# Shaping a nanobody against a putative endonuclease

The target is a putative endonuclease from Oceanospirillaceae.

Target sequence: MDTGKLTAMQQWYVYILRCADSSFYTGVTTDPKRRLREHNECNRLGARYTRARRPVTMIWCETQADRAAALRREYAIKQMRRAAKQRLVASGGIGLAVSAESE

Starting nanobody, numbered sequentially along the chain: QVQLQESGGGLVQPGGSLRLSCAASGFSLSDDYSYWVRQAPEKGLEWVSTISDRGSKTYYKDSVKGRFTVSRDNAKNTLYLQMNSLKPEDAAQYYCAKDVFVYNSLTGRQTPRYYRGQGTQVTVSS

All structures and effects described here are computed predictions, and none has been measured in the laboratory.

## The CDR3 and CDR2 loops

The first design puts lysine in place of the binder's Gly108 and serine in place of Gln110, both in CDR3. Predicted affinity falls. Gly108 only grazes the target, but Gln110 lies against target Pro32 and hydrogen-bonds to target Tyr13, Asp31 and the Lys33 backbone. The variant cannot be placed reliably, and either substitution could be responsible.

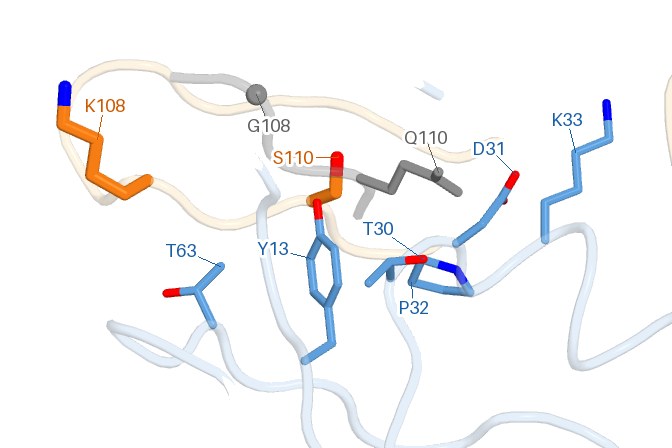
Serine in place of Gln110 and lysine in place of Gly108, overlaid on the earlier pose near target Tyr13, Asp31 and Pro32, with old side chains gray, new ones orange and target residues blue. These views use one predicted model apiece and draw its polar contacts as dashes; the text goes by what most predictions agree on, which may be fewer bonds.

Valine in place of Gln110, on its own, is predicted to be tolerated. The glutamine's hydrogen bonds give way to packing against target Tyr13. The binder shifts, and new contacts may compensate, including a salt bridge from Arg109 to target Glu62 and packing of Pro112 against target Met58. The starting nanobody remains the best design so far.

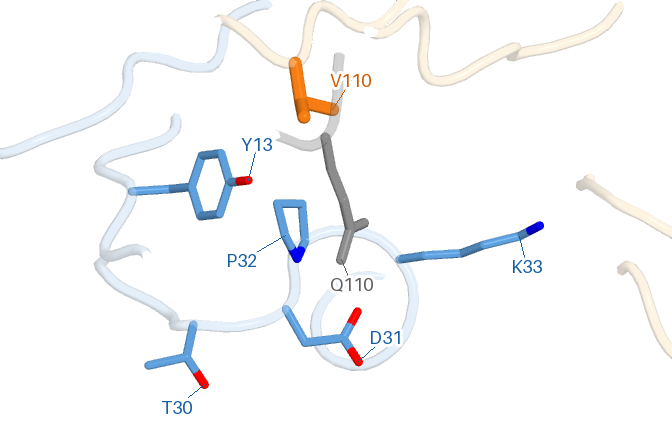
Valine in place of Gln110, beside target Tyr13, Asp31, Pro32 and Lys33.

With serine in place of Arg54 in CDR2 and phenylalanine in place of Tyr114 in CDR3, predicted affinity is essentially unchanged. Serine gives up a salt bridge to target Glu41 but also removes a positive charge near target Arg37, effects that may cancel. Phenylalanine lacks the hydroxyl for bonding to the target's Met58 backbone and rests against target Thr57. Neither is kept.

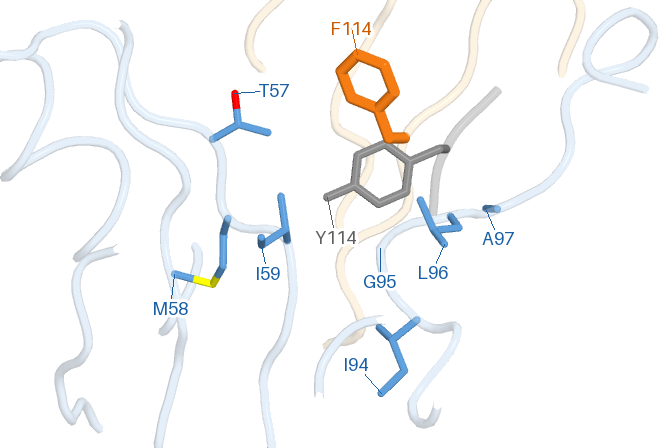
Phenylalanine in place of Tyr114, near target Thr57, Met58 and Leu96.

Tyrosine in place of Arg54, together with threonine in place of Gly108, is expected to reduce affinity. Tyrosine cannot reproduce the salt bridge to target Glu41, and a branched threonine may restrict the loop where glycine allows freedom. Without a dependable model of the complex, the cause stays open.

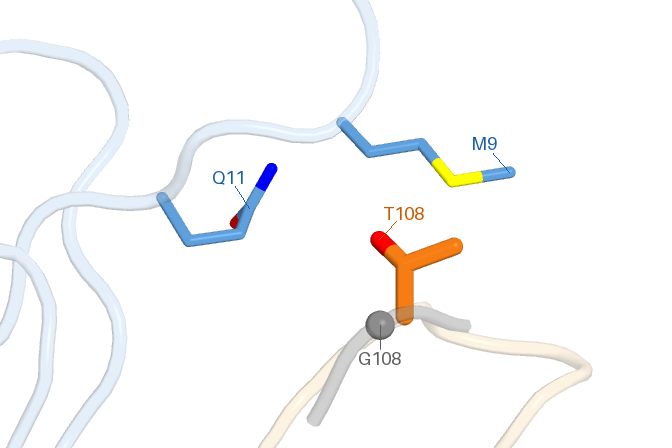
Threonine in place of Gly108, near target Met9 and Gln11.

## Around the target's helical face

The next design carries asparagine in place of Lys57 in CDR2 and glutamine in place of Phe101 in CDR3, a pair predicted to be damaging. Lys57 originally leans on target Glu41, while Phe101 sits among target Pro32, Lys33, Leu36 and Met58. A polar amide probably suits that largely nonpolar patch poorly, although the two effects cannot be separated and the new contacts are uncertain.

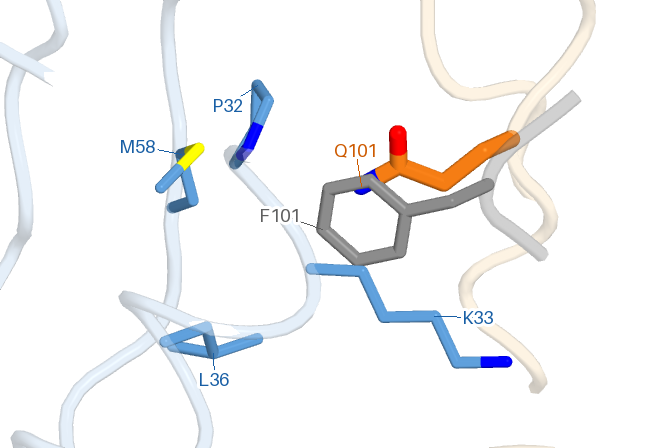
Glutamine in place of Phe101, overlaid on the earlier pose among target Pro32, Lys33, Leu36 and Met58.

Predicted affinity holds steady with serine in place of Asp32 in CDR1 and asparagine in place of Gly108. The salt bridge from Asp32 to target Lys33 disappears, and Asn108 merely brushes target Thr63. New packing may offset the loss, with Thr50 meeting target Pro55 and Tyr114 meeting target Ile94 and Gly95. The pair is not carried forward.

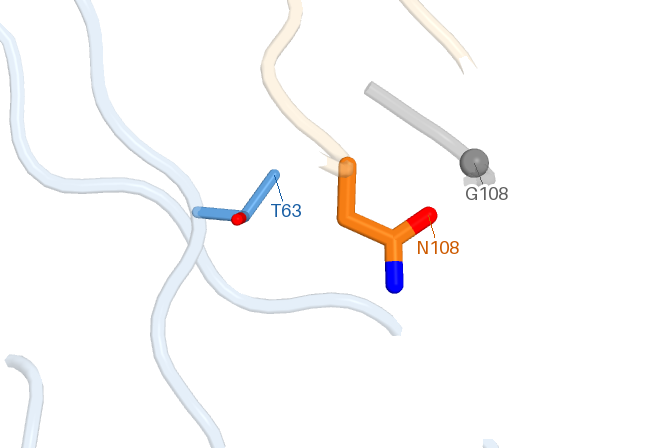
Asparagine in place of Gly108 near target Thr63, with the earlier binder overlaid on the new pose.

When valine stands in place of Phe101 and serine in place of Gly108, predicted affinity falls. No trustworthy binding geometry emerges. Valine is hydrophobic but may be too short to span the patch from target Pro32 to Met58 as the ring does. The serine could also contribute.

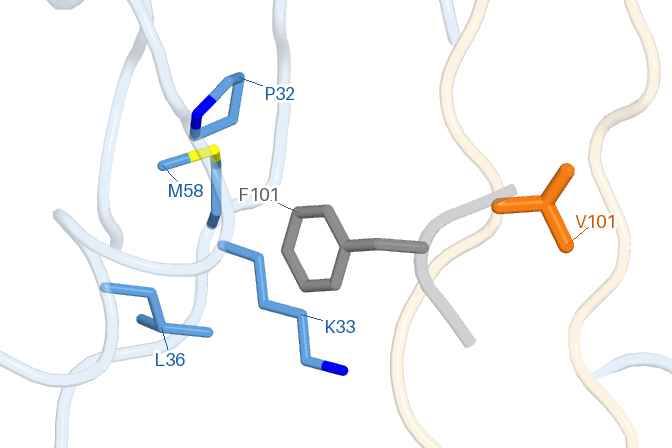
Valine in place of Phe101, overlaid on the earlier pose among target Pro32, Lys33, Leu36 and Met58.

Tryptophan in place of Phe101, with phenylalanine in place of Thr107 in the same loop, is expected to reduce affinity. Thr107 has no stable target contact to lose, and neither new ring can be located with confidence. The larger indole may fit poorly against target Leu36 and Met58, or Phe107 may disturb the loop.

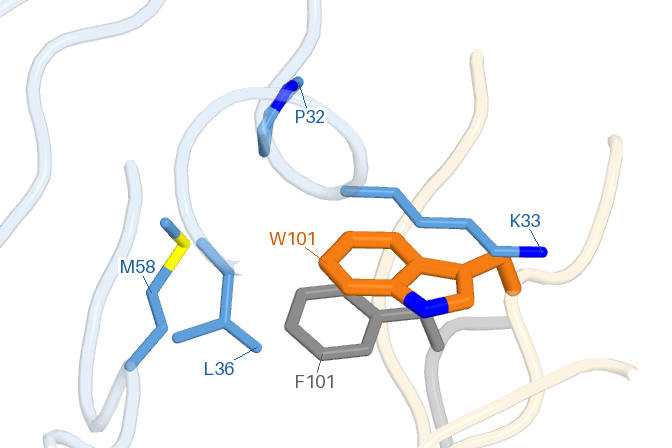
Tryptophan in place of Phe101, beside target Pro32, Lys33, Leu36 and Met58.

A design with threonine in place of Tyr59 in CDR2 and glutamine in place of Tyr115 in CDR3 sees predicted affinity fall. Tyr59 hydrogen-bonds to the target's Asn40 backbone and lies against target Arg54 and Pro55, whereas Tyr115 only skims the surface. Threonine probably lacks the reach to do both of Tyr59's jobs, but the variant's placement is too uncertain to confirm this.

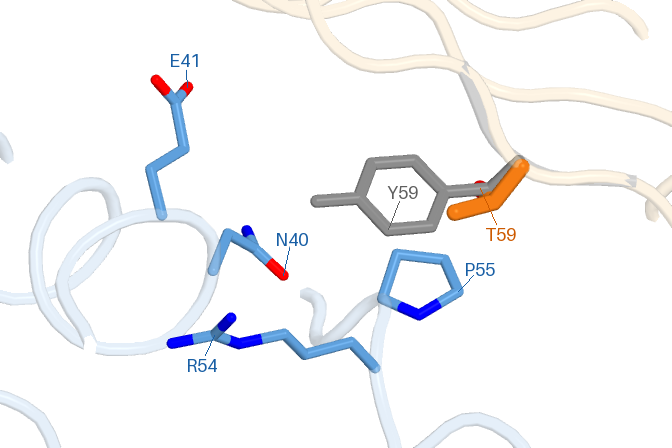
Threonine in place of Tyr59, overlaid on the earlier pose near target Asn40, Arg54 and Pro55.

## The rim of the interface

Threonine in place of Ser28 in CDR1 and alanine in place of Arg109 in CDR3 are together predicted to be advantageous. Position 28 has no lasting contact before or after. Arg109 rests against target Thr63, while alanine only grazes target Tyr13 and Thr63. The binder shifts, bringing Val37 against target Val98 and Thr50 against target Pro55. Trimming the long arginine may permit this settling, though its effect is not isolated. Both substitutions enter the best design so far.

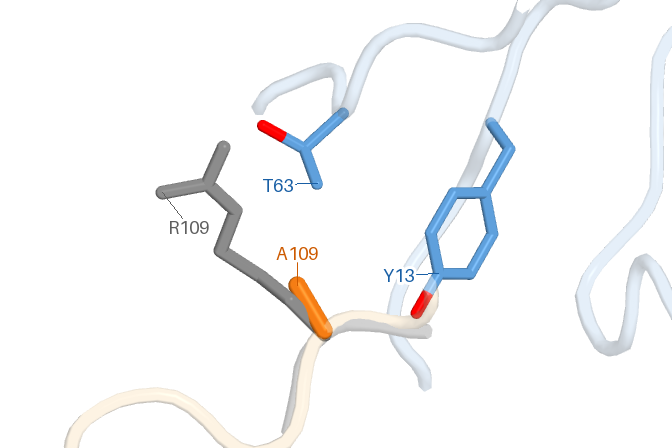
Alanine in place of Arg109, near target Tyr13 and Thr63.

On that background, serine in place of Arg54 and aspartate in place of Asn104 in CDR3 make predicted affinity rise. By now the binder's Arg54 has no persistent target contact, and neither do Asn104 or the two replacements. Val37 also loses its packing against target Val98, so the contacts do not explain the gain. Both substitutions are carried forward.

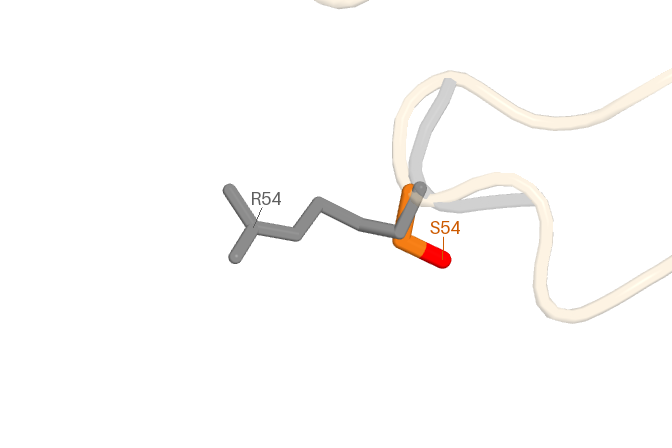
Serine in place of the binder's Arg54, with no target residue close enough to be drawn.

## The aromatic contacts and their neighbours

With phenylalanine in place of Tyr33 in CDR1 and leucine in place of Tyr59, predicted affinity falls sharply. Tyr33 hydrogen-bonds to target Glu41, and Tyr59 to the target's Asn40 backbone. Both replacements offer nonpolar bulk without a hydroxyl, which suggests that this polar stretch of helix favors hydrogen-bonding partners. The variant has no reliable pose, and each tyrosine's share is unknown.

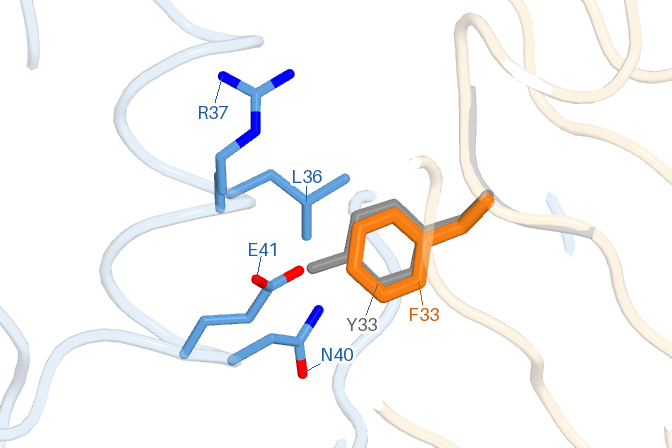
Phenylalanine in place of Tyr33, overlaid on the earlier pose near target Leu36, Arg37, Asn40 and Glu41.

Leucine in place of Asp99, a single substitution in CDR3, is expected to enhance affinity. Aspartate lightly touches target Thr57, Met58 and Ile94, and leucine makes similarly light contact with target Leu36, Thr57 and Met58. The binder moves, and Pro112 gains packing against target Ile94. A carboxylate is costly to strip of water beside nonpolar groups, so leucine plausibly suits these surroundings better. This becomes the best design so far.

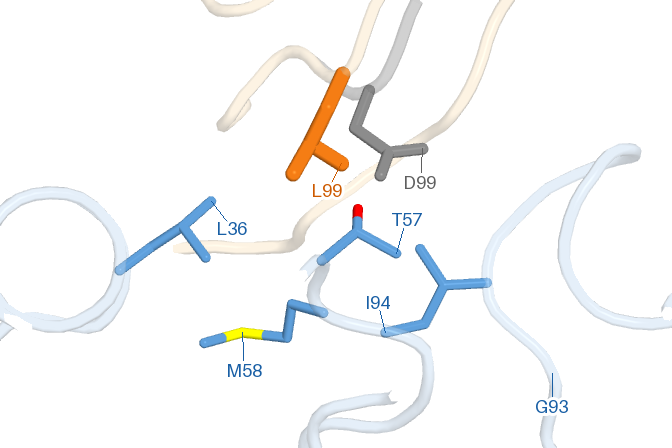
Leucine in place of Asp99, near target Leu36, Thr57, Met58 and Ile94.

Tryptophan in place of Ala109 and tyrosine in place of Gln110 are predicted to be severely damaging. Tryptophan gains a hydrogen bond to target Gln11 and packs against target Gln11 and Thr63. Tyrosine, however, loses the glutamine's hydrogen bonds and scarcely reaches target Tyr13. As the binder shifts, Phe101 parts from target Leu36, suggesting that the adjacent large rings make local contacts at the expense of the wider fit.

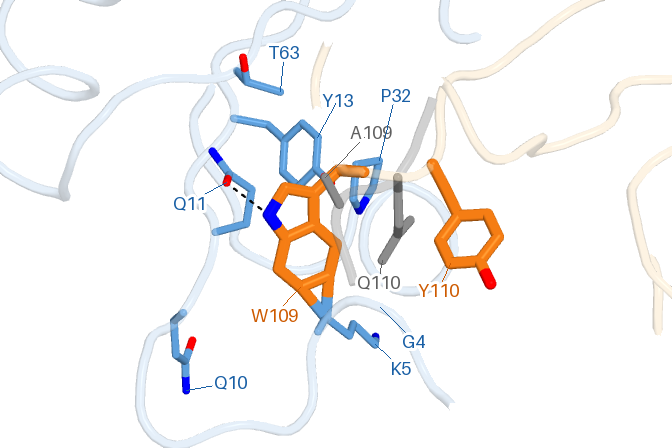
Tryptophan in place of Ala109 and tyrosine in place of Gln110, near target Gln11, Tyr13, Pro32 and Thr63.

Combining valine in place of Phe101 with tyrosine in place of Gln110 is expected to reduce affinity greatly. Both original residues lie against target Pro32 and contact target Lys33, so the pair may undo neighbouring holds on one helix. The new arrangement cannot be modelled confidently. Each substitution has appeared in another unfavorable pair, but neither has been tried alone.

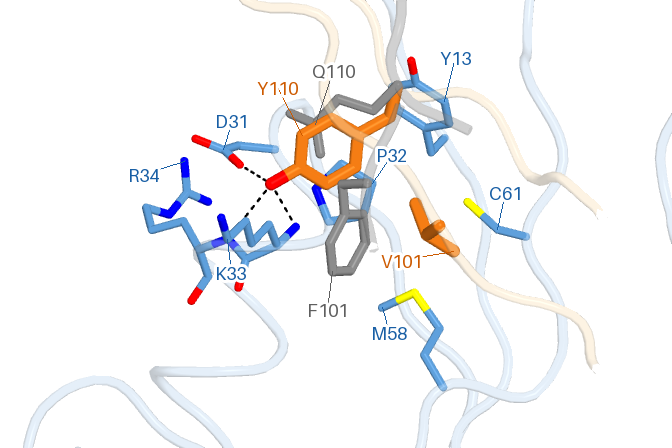
Tyrosine in place of Gln110 and valine in place of Phe101, near target Tyr13, Pro32, Lys33 and Met58.

Glutamate in place of Ser54 and arginine in place of Ala109 make predicted affinity fall steeply. Glutamate brings a negative charge close to target Glu41, a likely source of repulsion. The restored arginine meets target Gln11 and hydrogen-bonds to the target's Gln64 backbone, but the binder shifts. Despite some new packing by CDR1, Asp32 loses its salt bridge to target Lys33, Tyr35 its hydrogen bond to target Thr57, and Thr50 its contact with target Pro55.

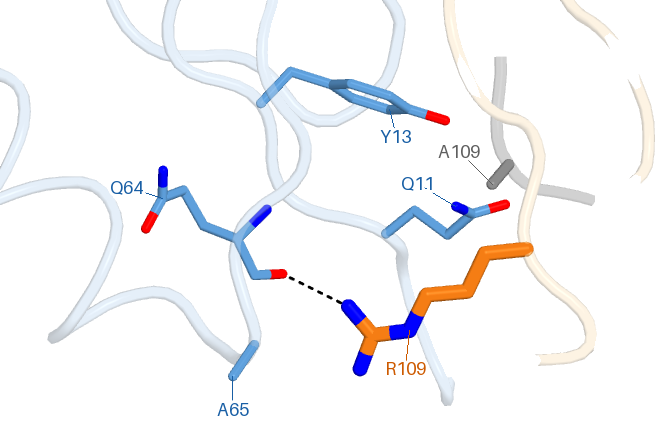
Arginine in place of Ala109, near target Gln11, Tyr13 and Gln64.

Glutamine in place of Leu99, paired with phenylalanine in place of Tyr114, is predicted to be damaging. Glutamine gains a hydrogen bond to the target's Met58 backbone. Phenylalanine packs against target Thr57 and Leu96 but forfeits the tyrosine's bonds to target Thr57 and Met58. The binder's Tyr35 also leaves target Thr57, and its Asp31 backbone loses a bond to target Lys33. Because Phe114 is tolerated in an earlier design, polarity at position 99 is a plausible cause, though the backgrounds differ.

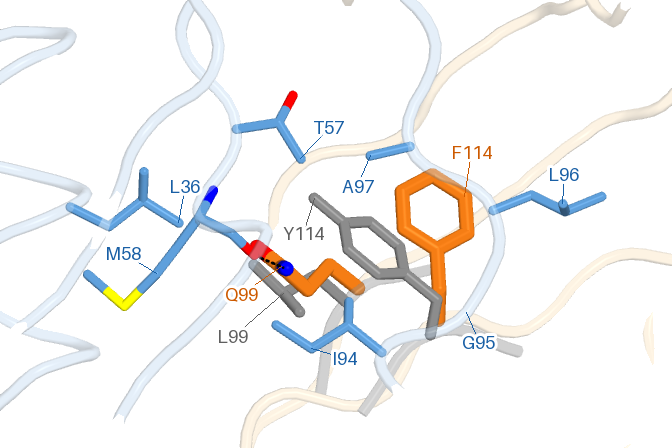
Phenylalanine in place of Tyr114 and glutamine in place of Leu99, near target Leu36, Thr57, Met58 and Leu96.

## The interface as a whole

The best design overall carries Thr28, Ser54, Leu99, Asp104 and Ala109. Its predicted affinity is far above that of the starting nanobody, and its interface is modelled with moderate confidence.

Final sequence: QVQLQESGGGLVQPGGSLRLSCAASGFTLSDDYSYWVRQAPEKGLEWVSTISDSGSKTYYKDSVKGRFTVSRDNAKNTLYLQMNSLKPEDAAQYYCAKLVFVYDSLTGAQTPRYYRGQGTQVTVSS

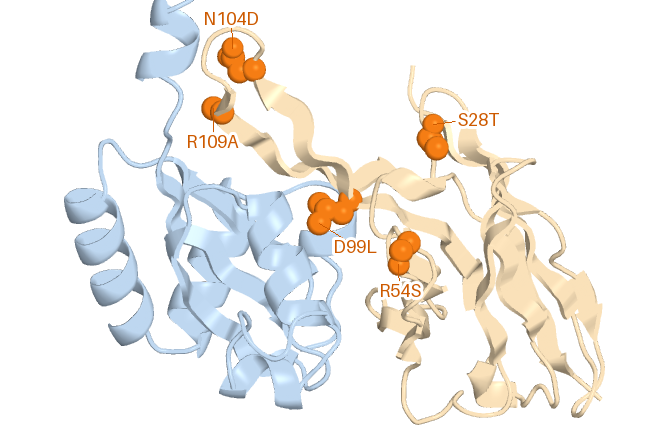
The final complex, with the target pale blue, the binder pale orange and the side chains that differ from the start as orange spheres.

The predictions favor a binder that covers the target's helical face and nearby strands with aromatic and hydrogen-bonding side chains. Phe101 covers the nonpolar patch at target Pro32, Leu36 and Met58, and every design replacing it fares worse, always alongside another substitution. Tyr33 and Tyr59 supply rings and hydroxyls at target Glu41 and Asn40, while Tyr35 and Tyr114 engage the target strand around Thr57. Asp32 and Asp53 pair with target Lys33 and Arg37, although the first of these salt bridges appears dispensable.

At position 99, leucine is favored over aspartate, the only gain traced to a single substitution. Position 110 accepts glutamine or valine, and the best designs have small residues at 54 and 109. The predictions argue against large rings at 109 and 110 together, against removing the hydroxyls at both 33 and 59 and, more tentatively, against adding negative charge beside target Glu41.